Biochemist: The target is the T9SS C-terminal target domain-containing protein from Chryseotalea sanaruensis.

Target sequence: MTNARSLQITPDCDQFNVKVTVDQNNKVVLEVTGLKGKQLLHLVGNKGFAKQNISEEELNNLGKGSYVLIVIDQKGSENFCQKHVDFTIN

Starting nanobody: QVQLVESGGGLVQAGGSLRLSCAASGNIGSINSMGWYRQTPGSQRELVATINSRNGNYAGNTNYVDSVKGRFTISGDNAKNTVYLQMSSLKPEDTAVYYCNLFEMNDDLEFIGFYWGQGTQVTVSS

Folding the sequences together gives this model.
Amino acid sequence: MTNARSLQITPDCDQFNVKVTVDQNNKVVLEVTGLKGKQLLHLVGNKGFAKQNISEEELNNLGKGSYVLIVIDQKGSENFCQKHVDFTIN
Amino acid sequence: QVQLVESGGGLVQAGGSLRLSCAASGNIGSINSMGWYRQTPGSQRELVATINSRNGNYAGNTNYVDSVKGRFTISGDNAKNTVYLQMSSLKPEDTAVYYCNLFEMNDDLEFIGFYWGQGTQVTVSS
């Protein structure tokens, strides 16, 4: 029985995975697998804070707060994958 | 400014289905991602599903958290600036406030805005 695909998902986005952990020193560790194109990072914090094209180094200098990291795999001008990951700096 | 309004939440028995809607209003950028997060009291919001759009065309690029794969489907209605979360085979652990979000970019994938809806309660009884 070949039922039940409500949406067609591209395999490239299925393999694109992101994990964020925050260590005991409040250092942010970003693990990205399946990246096929250019990595772009955008960060949104609580209370309206936002930073475009944040670097992984800048992630390690964040102040206390709650954040959403948006991780983009830009594979072409009209093709991209993205994942959103919540984390908190205490 | 973009505004997001969720609807479709409610009380349902385990094994049942609900369809959430999120209507976006305002001037939305040509490249965006809409998605659903959920939150229980005392926890951080958890991503549930996302769908990408280019020029109002919701196609192809979806993502789901593992716990909902095969049960939830995110889709978009290009004409209405609306995304849907079809939830099936619901379980008590799916009980949460579900929040729509929109992340928008320009054609160079530069950040424009990130927005949350007010939330809609989904309660799954056993």
């Amino acid at each position: 029985m070949t039922n039940a695909r409500s949406l067609q998902i591209t395999p490239d986005c299925d393999q694109f995975n992101v994990k964020v952990t925050v260590d005991q020193n409040n250092k942010v560790v970003l693990e990205v697998t399946g990246l096929k194109g250019k990595q772009l990072l955008h960060l949104v914090g609580n209370k309206g804070f936002a930073k475009q094209n944040i670097s992984e180094e800048e992630l390690n200098n964040l102040g206390k707060g709650s954040y959403v990291l948006i991780v983009i795999d830009q594979k072409g001008s009209e093709n991209f994958c993205q994942k959103h990951v919540d984390f908190t700096i205490n | 400014q973009v505004q997001l309004v969720e609807s479709g939440g409610g009380l349902v028995q385990a094994g049942g289905s609900l369809r959430l809607s999120c209507a976006a209003s305002g001037n939305i950028g040509s490249i965006n991602s809409m998605g659903w997060y959920r939150q229980t009291p005392g926890s951080q919001r958890e991503l549930v599903a996302t769908i990408n759009s280019r020029n109002g065309n919701y196609a192809g690029n979806t993502n789901y958290v593992d716990s909902v794969k095969g049960r939830f489907t995110i889709s978009g209605d290009n004409a209405k600036n609306t995304v849907y979360l079809q939830m099936s085979s619901l379980k008590p652990e799916d009980t949460a406030v579900y929040y729509c979000n929109l992340f928008e970019m320009n054609d160079d994938l530069e950040f424009i805005g990130f927005y949350w809806g007010q939330g809609t309660q989904v309660t799954v009884s056993s």

Structural biologist: Every structure and binding effect we discuss is predicted by computation rather than measured in a laboratory.

Biochemist: Numbering sequentially along each chain, what does L109→G in the binder's CDR3 do?

Structural biologist: The leucine rests against target L40, Q74 and F80, and its backbone hydrogen-bonds to H42. The variant comes out ahead in the prediction and becomes the incumbent. G109 keeps no steady contact, but binder S33 now reaches target F80, and framework Q44 bonds to the target's D86 backbone. Glycine's flexibility may let the binder settle more comfortably.

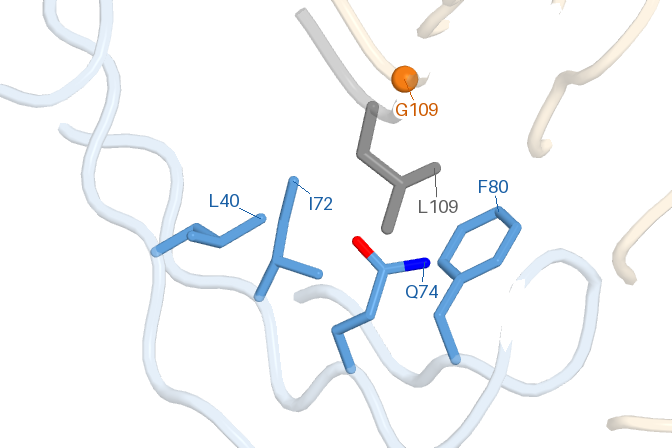
L109→G near target L40, I72, Q74 and F80, with the old side chain gray, the new one orange and target residues blue. In every panel, a dashed line is a polar contact in that particular model; the text counts only contacts that most of the models share.

Biochemist: What about S33→A in CDR1 with R54→Y in CDR2?

Structural biologist: S33 lies against target F80 and Q82, hydrogen-bonding to the latter, while R54 forms a salt bridge with target E78. The pair underperforms badly in silico, with no reliable binding arrangement. A hydroxyl and a charge disappear together, so either could matter.

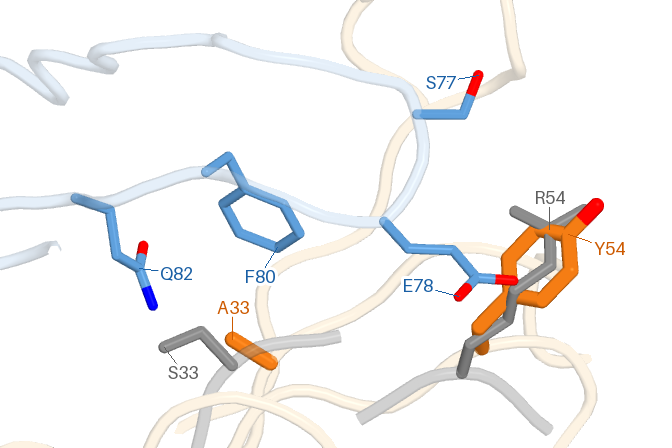
S33→A and R54→Y beside target S77, E78, F80 and Q82.

Biochemist: And N52→V in CDR2?

Structural biologist: The asparagine touches target F80 and hydrogen-bonds to its backbone. Valine comes out far behind in the prediction, and the binder's placement becomes uncertain. Its hydrocarbon side chain cannot make that bond, a likely cause.

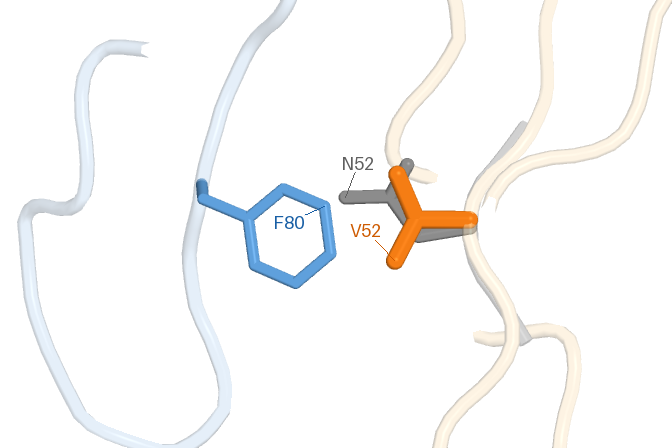
N52→V next to target F80.

Biochemist: What happens with R54→Y alone?

Structural biologist: Again the arginine's partner is target E78. In silico the variant underperforms severely and finds no dependable pose, so this substitution is damaging even without S33→A. A rigid, neutral ring may be a poor neighbor for the glutamate.

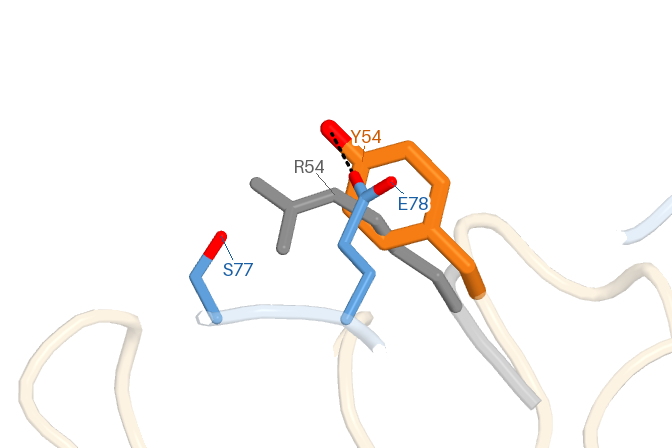
R54→Y with target S77 and E78.

Biochemist: How does S33→H fare?

Structural biologist: This replaces the serine nestled against target F80 and bonded to Q82. The prediction puts it far behind, without a trustworthy complex. Histidine can hydrogen-bond too, but its ring probably needs more room.

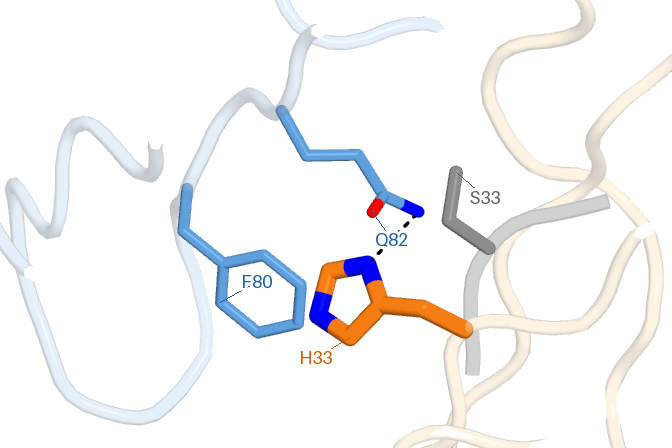
S33→H beside target F80 and Q82.

Biochemist: What about F111→D in CDR3?

Structural biologist: The phenylalanine covers target H42, V44, Q52 and I70, with a backbone hydrogen bond to Q52. Aspartate underperforms by a wide margin in silico, leaving the docking unresolved. Burying a charge against valine and isoleucine is presumably costly.

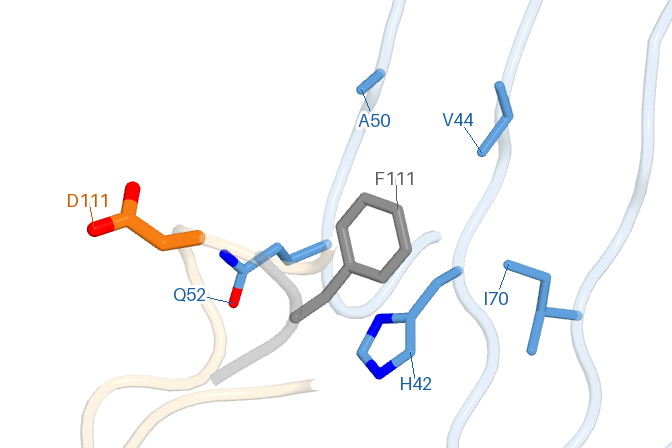
F111→D overlaid on the incumbent's pose, near target H42, V44, Q52 and I70.

Biochemist: And N52→S?

Structural biologist: The asparagine being replaced bonds to the target's F80 backbone. Serine comes out far behind in the prediction, with no credible pose. Polarity alone seems insufficient, perhaps because the shorter side chain cannot reach.

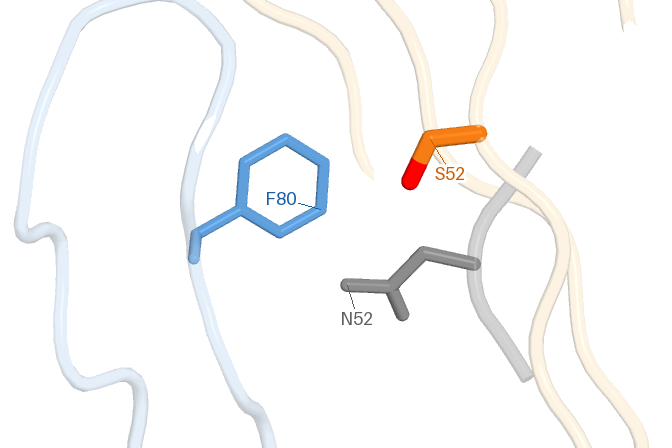
N52→S alongside target F80.

Biochemist: What of T50→I in CDR2 with N101→K in CDR3?

Structural biologist: T50 only grazes target Q82, whereas N101 sits against target H84 and hydrogen-bonds to it. Together they underperform heavily in silico, and no convincing complex emerges. A long, charged lysine may disrupt the H84 contact, though the isoleucine could also be responsible.

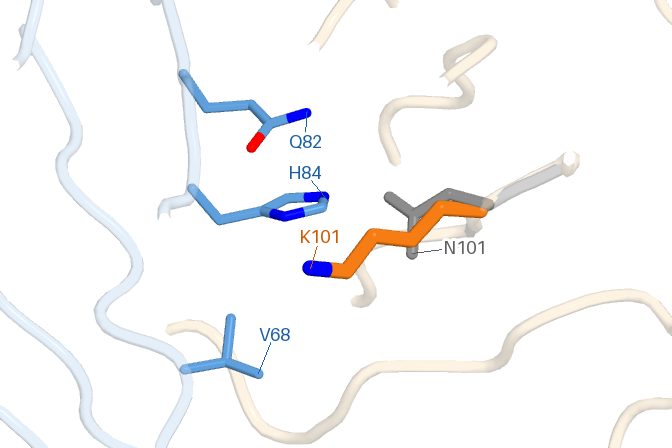
N101→K overlaid on the incumbent's pose, with target V68, Q82 and H84.

Biochemist: How about E110→Y with F111→H, both in CDR3?

Structural biologist: E110 just brushes target Q52, and F111 spans H42, V44, Q52 and I70. The variant lands far behind in the prediction, its position on the target unsettled. Histidine may be too polar for that patch, but the tyrosine's effect cannot be separated.

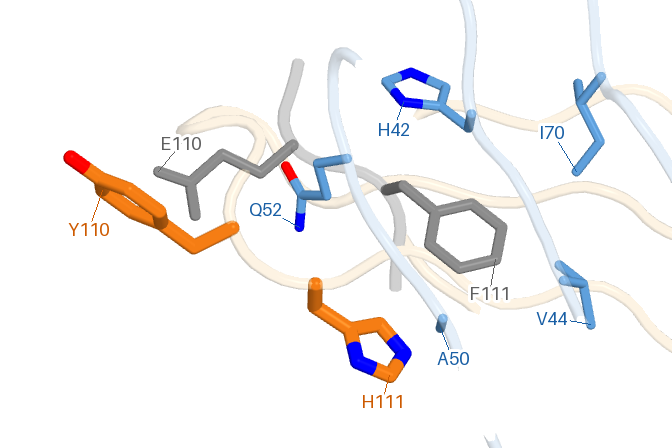
E110→Y and F111→H overlaid on the incumbent's pose, near target H42, V44, Q52 and I70.

Biochemist: And F103→L with F111→I in the same loop?

Structural biologist: F103 contacts target H42, I70, I72 and Q82, and F111 shares H42 and I70 with it. This pair outperforms the incumbent in silico and takes its place. L103 keeps I70 and Q82, while I111 keeps H42, I70 and the backbone bond to Q52. Binder M105 gains contact with target I72, and G109 gains a backbone bond to H42, though binder Y64 loses one to target D14. Smaller hydrophobic side chains may let the loop fit more snugly, but neither substitution can be credited alone.

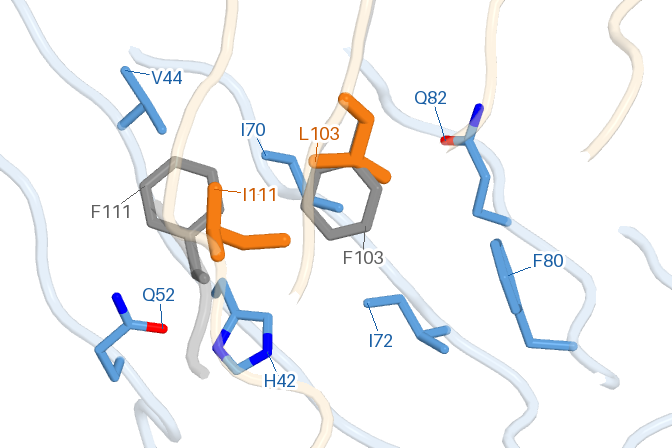
F103→L and F111→I among target H42, V44, Q52, I70, I72 and Q82.

Biochemist: What does L103→E with I111→V do?

Structural biologist: Both old residues lean on target I70, with L103 also touching Q82, and I111 touching H42 and bonding to Q52. The prediction leaves this variant far behind and cannot place it reliably. I suspect the charge beside I70, although valine's reduced bulk could contribute.

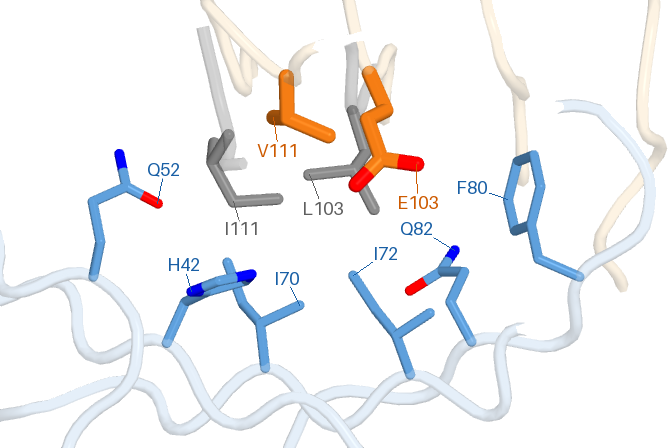
L103→E and I111→V overlaid on the incumbent's pose, with target H42, Q52, I70 and Q82.

Biochemist: What about S33→G?

Structural biologist: The serine still touches target F80 and bonds to Q82. Glycine underperforms greatly in silico. It makes only glancing contact with those residues and loses the hydrogen bond, suggesting that smallness is not enough here.

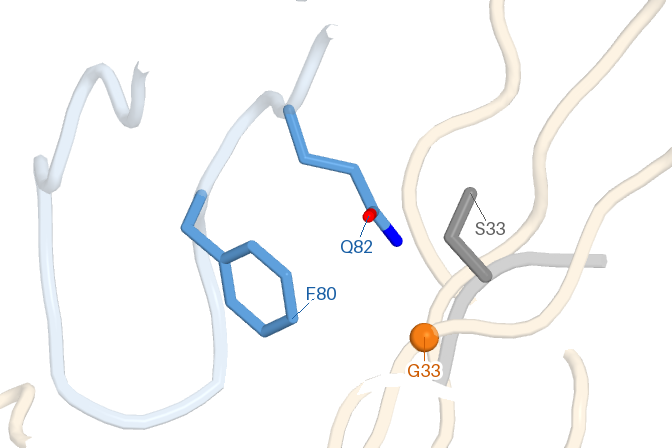
S33→G near target F80 and Q82.

Biochemist: How does N52→Q do?

Structural biologist: It lengthens the side chain bonded to the target's F80 backbone. The variant comes out far behind in the prediction, lacking a well-defined pose. Glutamine retains the amide, so the extra carbon probably puts that group out of position.

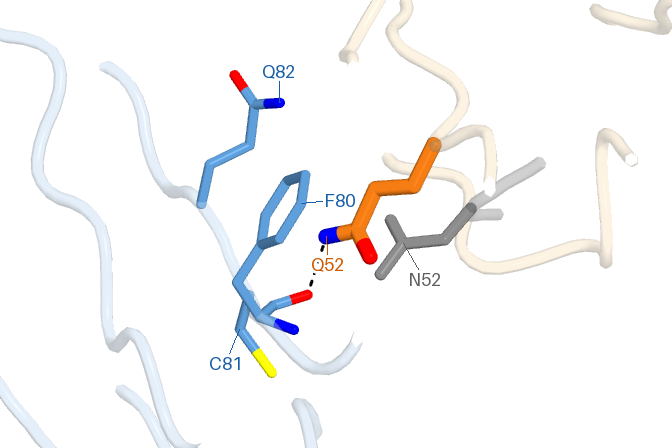
N52→Q beside target F80, C81 and Q82.

Biochemist: And N52→I?

Structural biologist: Here too the asparagine both touches and bonds to target F80. In silico, isoleucine underperforms drastically, giving no dependable arrangement. As with valine, hydrophobic bulk apparently cannot replace a well-placed amide.

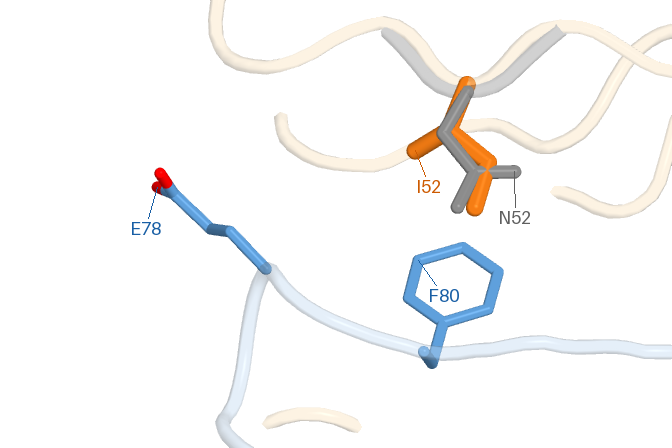
N52→I overlaid on the incumbent's pose, with target E78 and F80.

Biochemist: What happens with I111→L and F114→I in CDR3?

Structural biologist: I111 meets target H42, I70 and Q52, while F114 stretches across V44, V68, I70 and H84. The combination falls far behind in the prediction, with its binding mode in doubt. Both positions stay hydrophobic, so shape probably matters, whether through the lost ring or leucine's different branching.

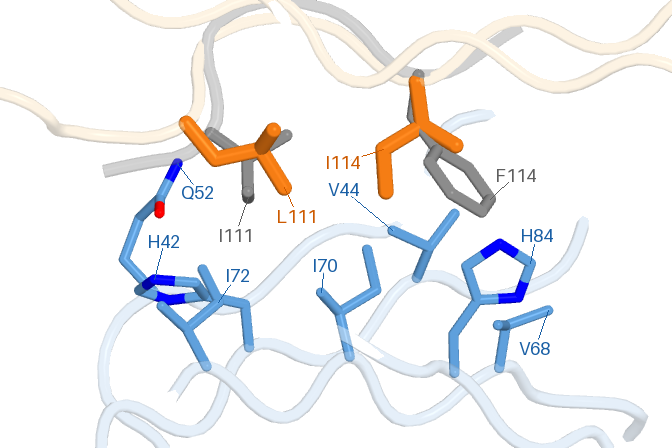
I111→L and F114→I overlaid on the incumbent's pose, near target H42, V44, V68, I70 and H84.

Biochemist: What about G109→D?

Structural biologist: The glycine's contact is its backbone bond to target H42. Aspartate underperforms sharply in silico, and no reliable complex forms. It may restrict the loop and bring charge near target L40, where leucine once sat.

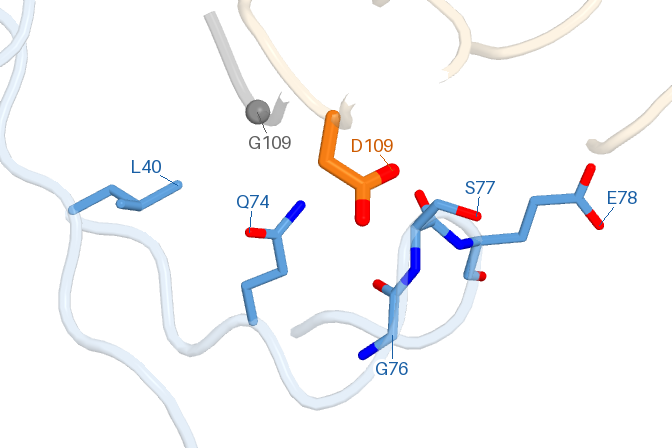
G109→D overlaid on the incumbent's pose, near target L40, Q74 and E78.

Biochemist: And R54→K?

Structural biologist: The arginine lies against target E78 and salt-bridges to it. Lysine comes out ahead in the prediction, making this the new incumbent. K54 only skims E78, so the contacts do not explain the gain. Given the tyrosine result, a flexible, positive side chain may matter more than the salt bridge itself.

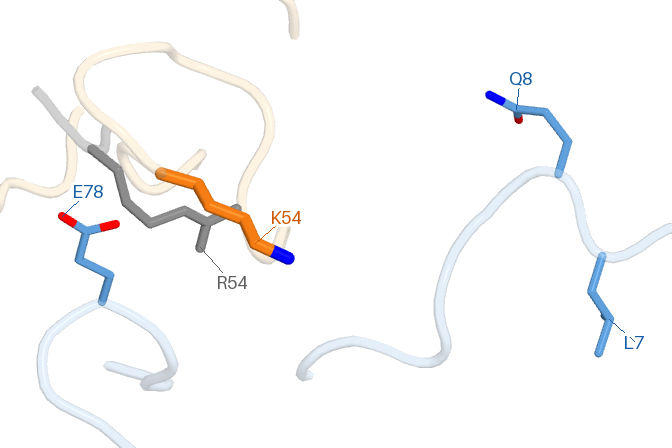
R54→K with target L7, Q8 and E78.

Biochemist: How does N55→K in CDR2 fare with G109→A?

Structural biologist: Both old residues make backbone hydrogen bonds, N55 to target E78 and G109 to H42. The variant underperforms by a large margin in silico. K55 gains a salt bridge to E78, and A109 keeps its bond while touching I72 and F80, but the pose shifts. Binder I31 trades target S77 for F80, binder L47 and N52 pick up target V68 and Q82 respectively, and S33 loses its F80 contact and Q82 bond. Dislodging that serine may outweigh the additions, and either substitution could cause it.

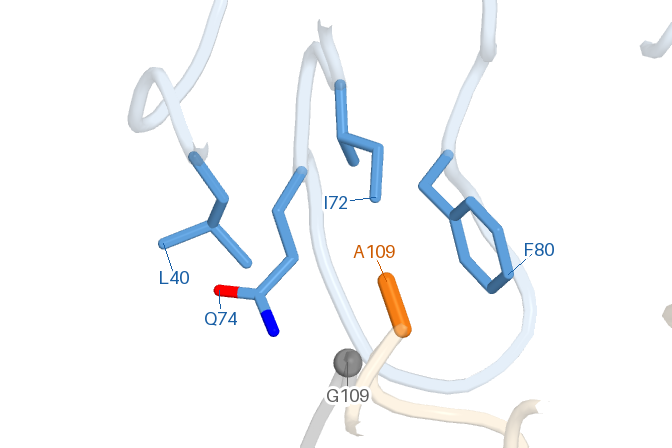
G109→A beside target L40, I72, Q74 and F80.

Biochemist: What does S33→R do?

Structural biologist: It replaces the serine tucked against target F80 and bonded to Q82. Arginine comes out far behind in the prediction, with no settled pose. Like histidine, it is probably too large for the space.

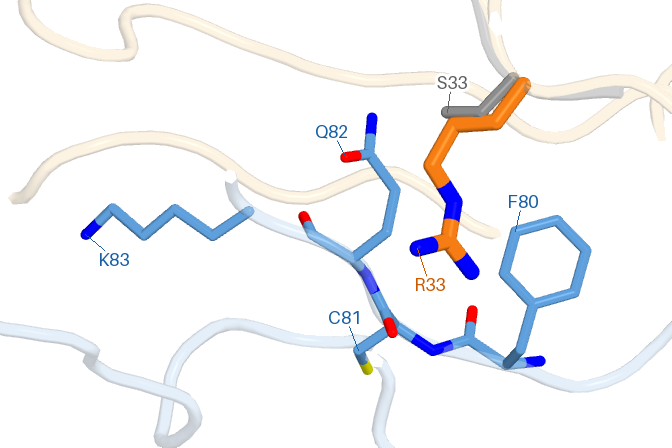
S33→R overlaid on the incumbent's pose, near target F80, Q82 and K83.

Biochemist: Which design is best overall?

Structural biologist: The one carrying L109→G, F103→L, F111→I and R54→K. It comes out far ahead of the starting nanobody in the prediction, with a confidently modelled interface.

Final sequence: QVQLVESGGGLVQAGGSLRLSCAASGNIGSINSMGWYRQTPGSQRELVATINSKNGNYAGNTNYVDSVKGRFTISGDNAKNTVYLQMSSLKPEDTAVYYCNLLEMNDDGEIIGFYWGQGTQVTVSS

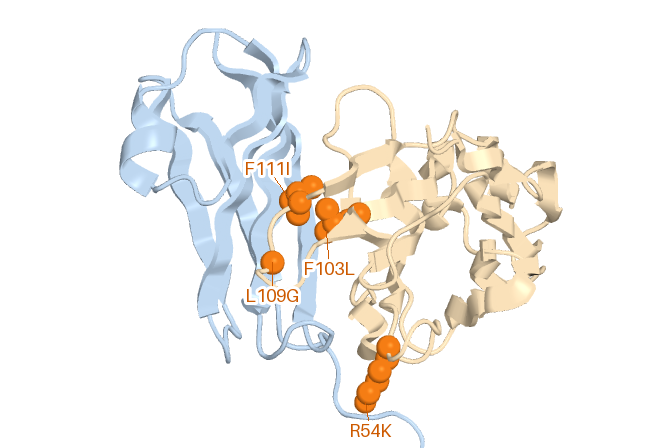
The whole final complex, with the target pale blue, the binder pale orange and side chains that differ from the start as orange spheres.

Biochemist: What does this target want from a binder?

Structural biologist: The predictions favor hydrophobic CDR3 side chains over the target strands bearing H42, V44, V68, I70 and I72. That means leucine at 103 paired with isoleucine at 111, alongside the retained M105 and F114. Glycine is preferred at 109, and the loop's backbone bonds to target H42 and Q52.

Around target F80 and Q82, they favor precisely sized polar residues, serine at binder 33 and asparagine at 52, where every replacement tried does much worse. Lysine is preferred at 54, near target E78. Binder Y37 and N101 hydrogen-bond to target H84, and framework R45 and K69 form salt bridges with target D86 and D14, though none of these is tested alone.

The predictions argue against bulk at 33, a changed length or lost amide at 52, tyrosine at 54, and aspartate at 109 or 111. Paired substitutions also suggest caution with charge at 101 or 103 and with removing the ring at 114. Extra contacts seem a poor trade if they pull the binder's S33 away from the target's Q82.